# Review of a minibinder against a Rieske domain-containing protein

The starting design was a 74-residue minibinder that laid two helices against a Rieske domain-containing protein from unclassified candidate division Zixibacteria. All structures and binding effects described here were predicted by computation, not measured in a laboratory.

Target sequence: MADYKVAKLGEVPPGKTKIVTAGKKELVLCNIEGVYYCIDNVCTHDEGPLGEGVLEGDVIECPRHGAQFKVTTGEVVLMPAVVPIATYPVRLQGDQITVTLEG

Starting binder: NRRDGESEEERERRIRFFKFLTEFFTPFIEEIIERVAERFGLSERGIRLLRRALYRFEGEILERLYERIFEYLQ

The predicted pose of the binder on its target:
Amino acid sequence: MADYKVAKLGEVPPGKTKIVTAGKKELVLCNIEGVYYCIDNVCTHDEGPLGEGVLEGDVIECPRHGAQFKVTTGEVVLMPAVVPIATYPVRLQGDQITVTLEG
Amino acid sequence: NRRDGESEEERERRIRFFKFLTEFFTPFIEEIIERVAERFGLSERGIRLLRRALYRFEGEILERLYERIFEYLQ
């Protein structure tokens, strides 16, 4: 279990995402109306880069085949993905945004 | 996704079933999208809407097929 600073407050506006690095992983930090969520940057269908996709509400769409996931829970919303995407705890400490990875 | 009353073994079987079928059907679905888009001159938005519709339809079909094949386990 390790905490990583991935961004500062203000770097990811509401409704936007940012690809961030935590250790050796690429993740996607999502801002939904001031609440932060974090998921893998690797689509479970074909490993497409989710952080390059579109966030609409709480659903992110992979840029390759349009698989959709809820960023709040990781649940699949639309095929061709079948397996949920991993999510990671996010904490806001002052102006610092940290993500927790567990092994 | 998890389902009410589903054991871990049942979940793994369901995932294998859907992954097998989606892997088989995805190239076919993408070919349909490409051909329809070309023939009818679809915009990028039209292609995105068509793709969403086809994958939603696939999901509904696969769910019904799963239920039929494994209904004796309910």

On binder helix 1, Phe18 and Lys19 rested against target Val82, Thr22 against Met79, and Glu30 against His65. On helix 2, Arg51 also met target His65, while Arg52 lay against Leu78 and formed salt bridges with Glu56 and Glu61. Binder Tyr55 covered target Leu78, Met79 and Pro80, with binder Glu58 and Leu62 joining it around Met79. At the binder's N-terminus, Asn1 touched target Glu75 and hydrogen-bonded to the backbone of Val76. Each candidate was made from the best design so far, the incumbent, and compared with it.

1. The candidate with R56D and G59V, both in helix 2, ranked far worse than the starting design. Binder Arg56 had only grazed target Leu78, as Gly59 had Met79, and the mutant could not be placed reliably. A reversed charge or added bulk at the glycine site may have disturbed the fit, but such light contacts did not settle the cause.

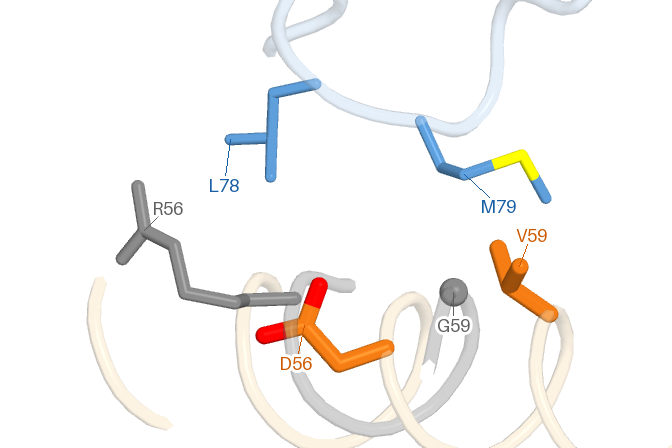
R56D and G59V near target Leu78 and Met79, with old side chains gray, new ones orange and target residues blue. Only one of the repeated predictions is pictured each time, with dashes for its possible hydrogen bonds; the description keeps to bonds found in a majority of the models.

2. T26Y with R52N brought a large predicted loss. Binder Thr26 had skimmed target His45 and Pro80, whereas Arg52 had paired with Glu56 and Glu61. No dependable binding arrangement emerged. A short, neutral asparagine could not have replaced those salt bridges, though crowding by the tyrosine may also have contributed.

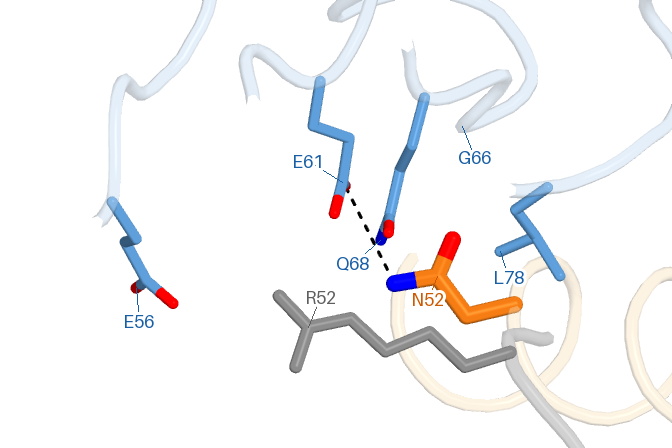
R52N with target Glu56, Glu61, Gly66, Gln68 and Leu78.

3. E30Y and R51S together were predicted to weaken binding greatly. Both original side chains had leaned on target His65, one from each helix, and the mutant's position on the target was uncertain. Enlarging one while shortening the other plausibly spoiled the fit around the histidine.

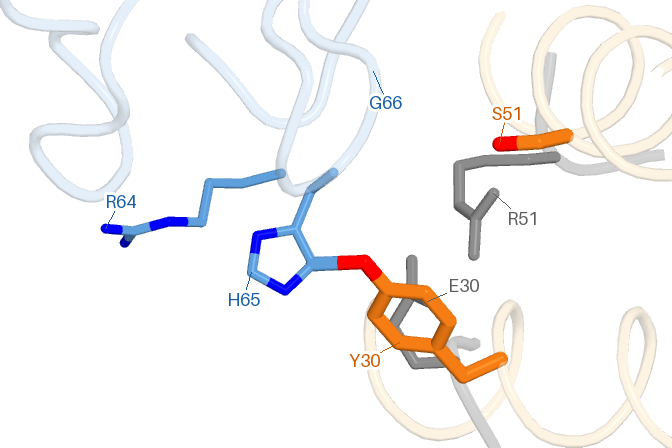
E30Y and R51S beside target Arg64, His65 and Gly66.

4. E30L and R51H, at the same binder positions, ranked worse, leaving the starting design as the incumbent. Again there was no trustworthy model of what replaced the contacts with target His65. Like the previous candidate, this one gave up arginine's reach and charge, a possible common cause that could not be separated from the change at position 30.

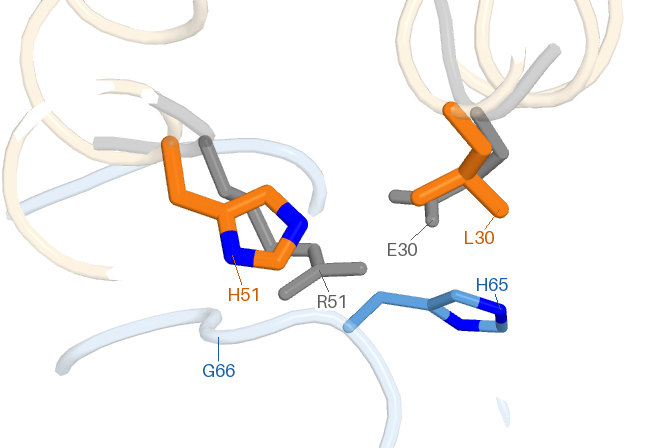
E30L and R51H beside target His65 and Gly66.

5. T22S in helix 1 and E58L in helix 2 gave a predicted gain, and both were carried forward. Where binder Thr22 had rested on target Met79, Ser22 hydrogen-bonded to the backbone of Pro80. Binder Leu58 kept the glutamate's contact with Met79, but offered a nonpolar surface that probably suited methionine better. Either mutation, or both, could have supplied the gain.

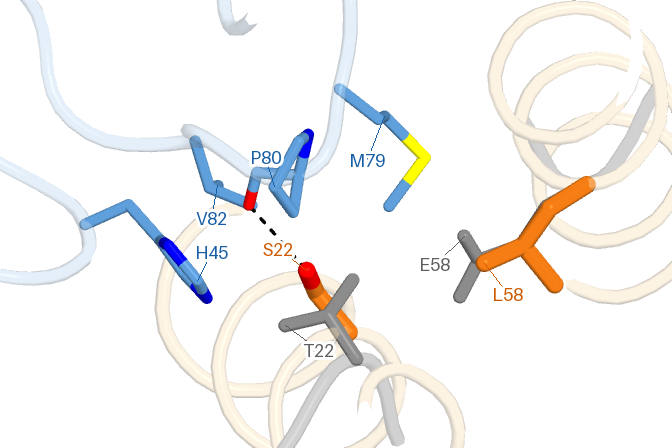
T22S and E58L among target His45, Met79, Pro80 and Val82.

6. With R51E and L62V in helix 2, the candidate was predicted to bind worse than the new incumbent. Binder Glu51 still lay against target His65, but brought a negative charge close to target Glu61. Binder Val62 retained contact with Met79. Repulsion between the glutamates was the likelier explanation, although the shorter valine may have carried its own cost.

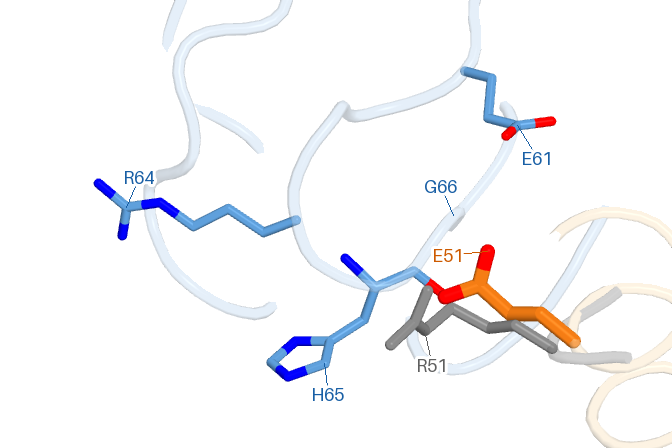
R51E with target Glu61, Arg64, His65 and Gly66.

7. The combination of S22D and R48L was far inferior by the score. Binder Ser22 had bonded to the backbone of target Pro80, and Arg48 had just reached target Glu61. The mutant had no reliable placement, so the reasons could only be inferred: a charged aspartate cannot donate a hydrogen bond as serine can, and leucine removed a positive charge near an acidic patch.

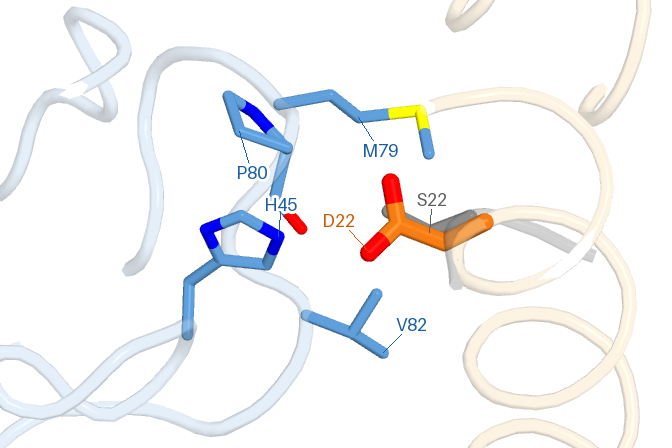
S22D with target His45, Met79, Pro80 and Val82.

8. E30R paired with L58G produced a predicted loss. Binder Arg30 only brushed target His65, and Gly58 kept little of the leucine's contact with Met79. Elsewhere, binder Ile15 gained contact with target Val82, and Arg51 met Gly66 and formed a salt bridge with Glu61. These additions did not compensate, perhaps because glycine both uncovered the methionine and made helix 2 less stable.

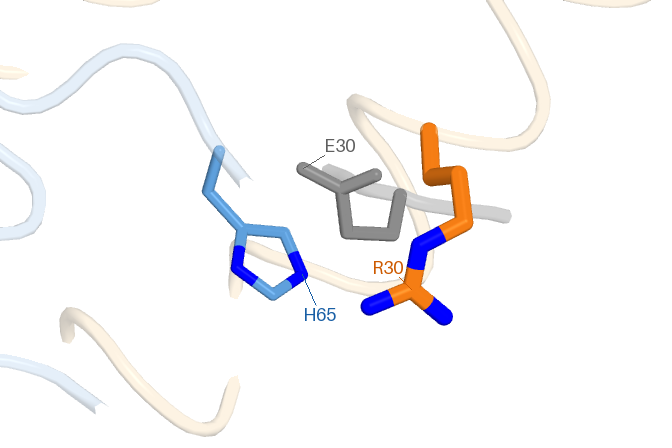
E30R next to target His65.

9. The candidate carrying I33V in helix 1 and E71P near the end of helix 2 ranked better and became the incumbent. Neither binder position had a persistent contact with the target before or after, so the contacts did not explain the gain. An indirect effect was possible, since valine is slightly smaller than isoleucine and proline tends to interrupt a helix.

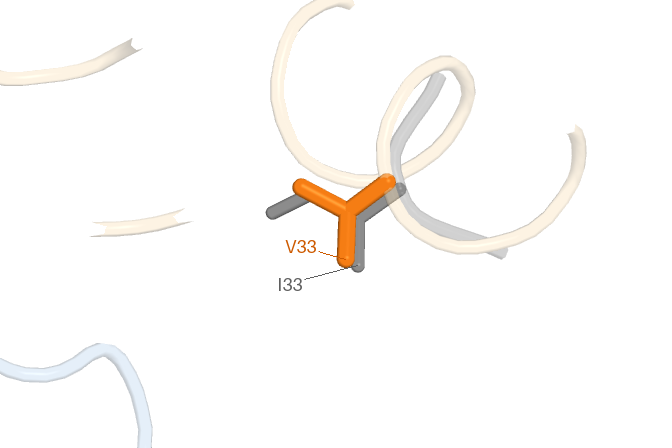
I33V in the binder, with no target residue near enough to be drawn.

10. L58Q and L62V were predicted to weaken binding. Both helix 2 positions stayed against target Met79, and binder Ile15, Phe18 and Tyr55 added contacts with target Val82, Met79 and His65, respectively. The character of the packing seemed to matter more than its spread: polar glutamine and shorter valine probably made a poorer cover for the methionine than the leucines had.

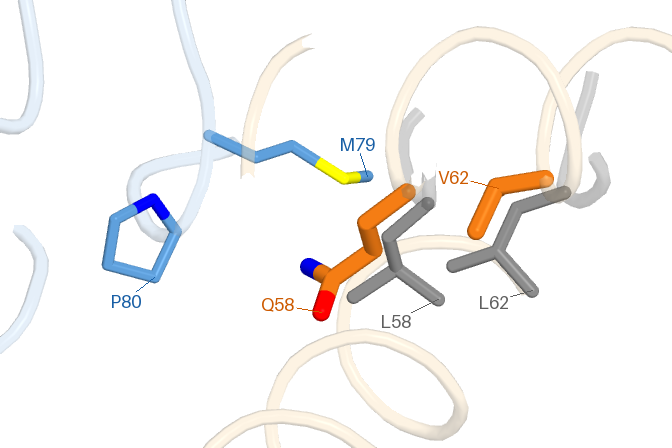
L58Q and L62V near target Met79 and Pro80.

11. S22F with R52K ranked far worse. Binder Phe22 spread over target Met79, Pro80 and Val82 but gave up serine's backbone hydrogen bond. Lys52 held on to target Glu61 and Leu78 while losing the salt bridge to Glu56. On helix 1, Ile15 gained contact with target Val82 and Thr26 hydrogen-bonded to His45, but on helix 2, Tyr55 lost Leu78 and Met79, and Leu62 also left Met79. The bulky ring may have displaced helix 2, or lysine may have anchored it less well.

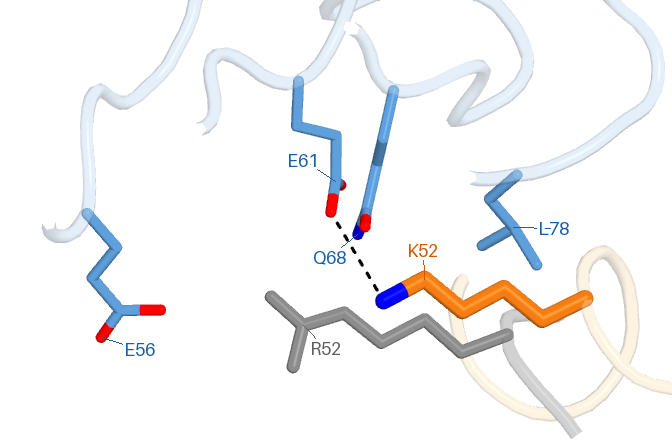
R52K with target Glu56, Glu61, Gln68 and Leu78.

12. D4A and F18L left predicted binding about the same, and the incumbent stayed. Position 4, in the binder's N-terminal loop, had no lasting target contact in either form. Binder Leu18 met target Val82 as phenylalanine had, and Lys19 picked up Val83. An aromatic ring therefore seemed unnecessary at position 18 when another nonpolar side chain took its place.

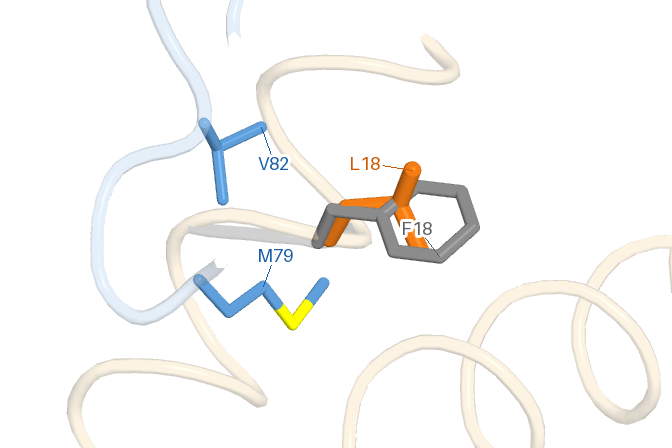
F18L beside target Met79 and Val82.

13. K19V and E30S, both in helix 1, were superior by the score and were kept. In the incumbent, binder Lys19 had been only in glancing contact with target Val82, whereas Val19 sat against it, a natural nonpolar pairing. Ser30 largely withdrew from target His65, which binder Thr26 now contacted. Binder Arg48 also reached target Val54, and Asn1 regained its hydrogen bond to the Val76 backbone. The gain may have come from the valine, from extra room around His65, or from both.

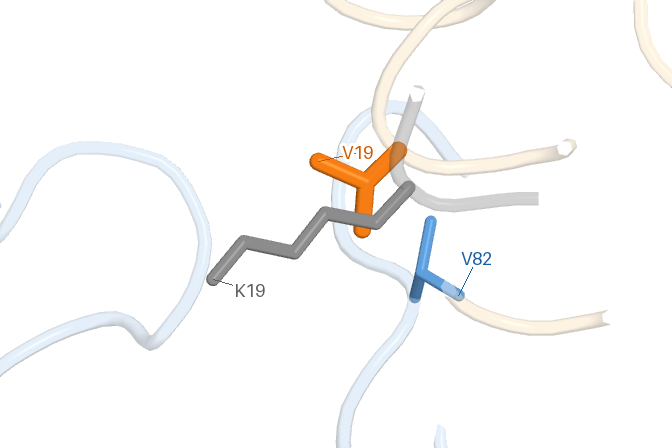
K19V next to target Val82.

14. N1F and N-terminal helix 2 mutation R48N led to a large predicted loss. Binder Asn1 had engaged target Glu75 and the Val76 backbone, and Arg48 had lain along Val54, but neither replacement kept a stable contact. Binder Arg51 also lost the Glu61 salt bridge and Gly66 contact it had in the incumbent, and Arg52 lost its bridge to Glu56. One or both mutated sites may have helped hold these arginines in position.

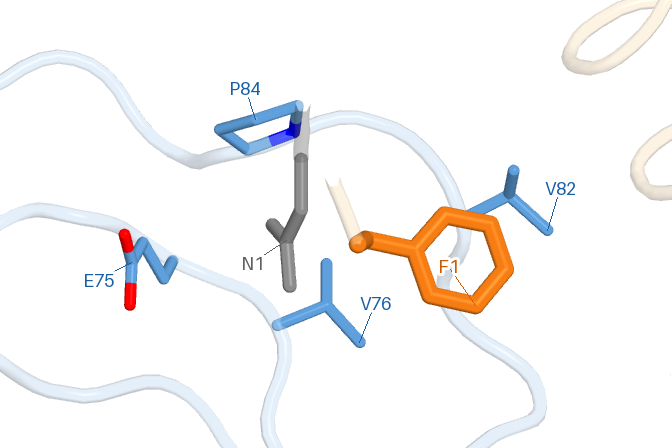
N1F with target Glu75, Val76, Val82 and Pro84.

15. After I15T in helix 1 and Y66W in helix 2, the design was predicted to bind worse. Binder Ile15 had rested on target Val82, while Thr15 merely skimmed Val82 and Val83. Binder Asn1 also lost contact with Glu75. Position 66 made no consistent target contact as either residue, so reduced nonpolar packing at position 15 was the more direct explanation, though an unproven one.

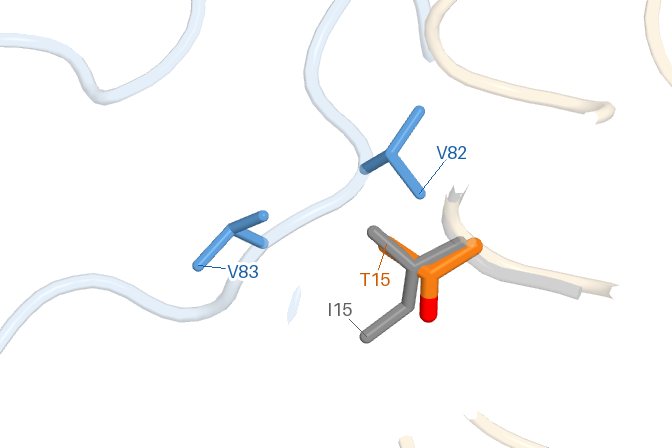
I15T beside target Val82 and Val83.

16. L49M with R56K, both in helix 2, ranked about level with the incumbent and was not adopted. Binder position 49 had no sustained target contact before or after. Lys56 lay against target Leu78, as Arg56 by then did, suggesting that either long, positively charged side chain could serve there.

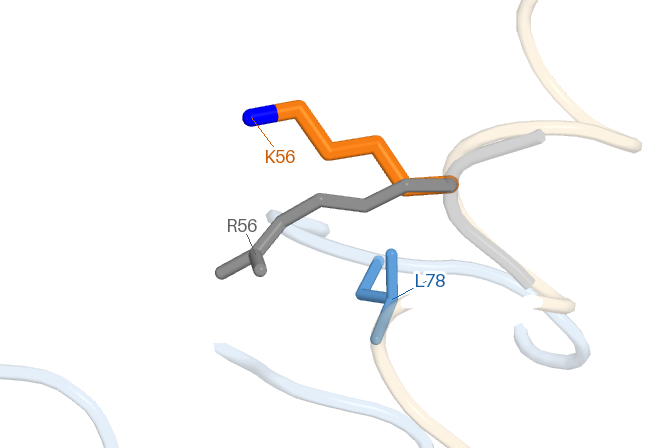
R56K next to target Leu78.

17. S22D and S30F, both in helix 1, were predicted to weaken binding sharply. Binder Asp22 touched target Met79 and Pro80 without serine's hydrogen bond. Phe30 settled against target His65, while binder Thr26 lost that contact and Arg48 left Val54, although Ile15 gained Val83. A carboxylate beside nonpolar residues was probably costly, consistent with candidate 7, but the phenylalanine may also have shifted the interface.

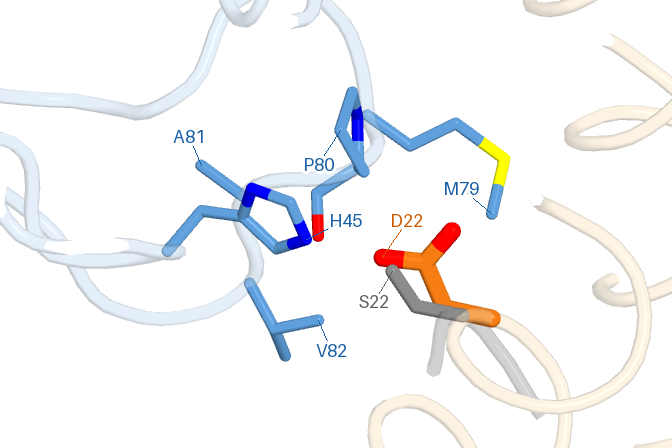
S22D among target His45, Met79, Pro80, Ala81 and Val82.

The best design overall was candidate 13, which carried K19V, T22S, E30S, I33V, E58L and E71P. It ranked far better than the starting design, and its interface was predicted with confidence.

Final binder: NRRDGESEEERERRIRFFVFLSEFFTPFISEIVERVAERFGLSERGIRLLRRALYRFLGEILERLYERIFPYLQ

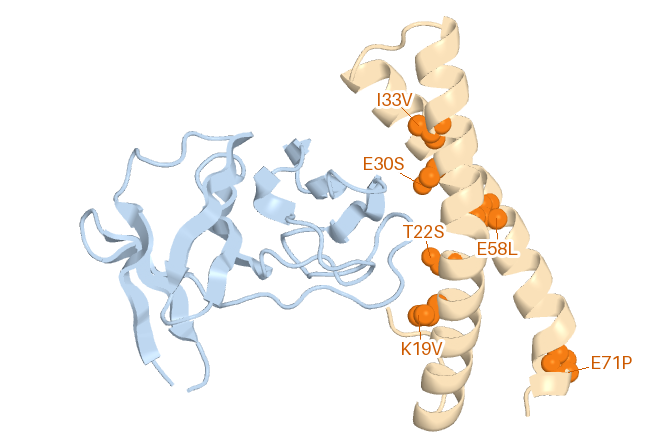
The final complex, with the target pale blue, the binder pale orange and side chains that differ from the start as orange spheres.

Because mutations always came in pairs, the preferences at single positions remained inferences. The predictions favored nonpolar cover over the target loop from Leu78 to Val82. In the final binder, Tyr55 spanned target Leu78, Met79 and Pro80, Leu58 and Leu62 lay against Met79, and Ile15, Phe18 and Val19 gathered around Val82, with leucine tolerated at position 18. Within that patch, binder position 22 fared best as a small serine that hydrogen-bonded to the Pro80 backbone.

The predictions also favored long, positive side chains facing target Glu56 and Glu61. Binder Arg52 bridged both, while Arg51 paired with Glu61 and hydrogen-bonded to the His65 backbone. Support came from binder Arg48 on target Val54, arginine or lysine at position 56 on Leu78, and Asn1 at the Val76 backbone. Near target His65, the preferred arrangement had a small serine at binder position 30, with Thr26 contacting the histidine.

The binder changes to avoid, judging by the candidates with predicted losses, were acidic or bulky residues at position 22, large replacements at 30, substitutions of Asn1, Arg48, Arg51 or Arg52, aspartate at 56 together with valine at 59, and smaller or more polar side chains at 15, 58 and 62.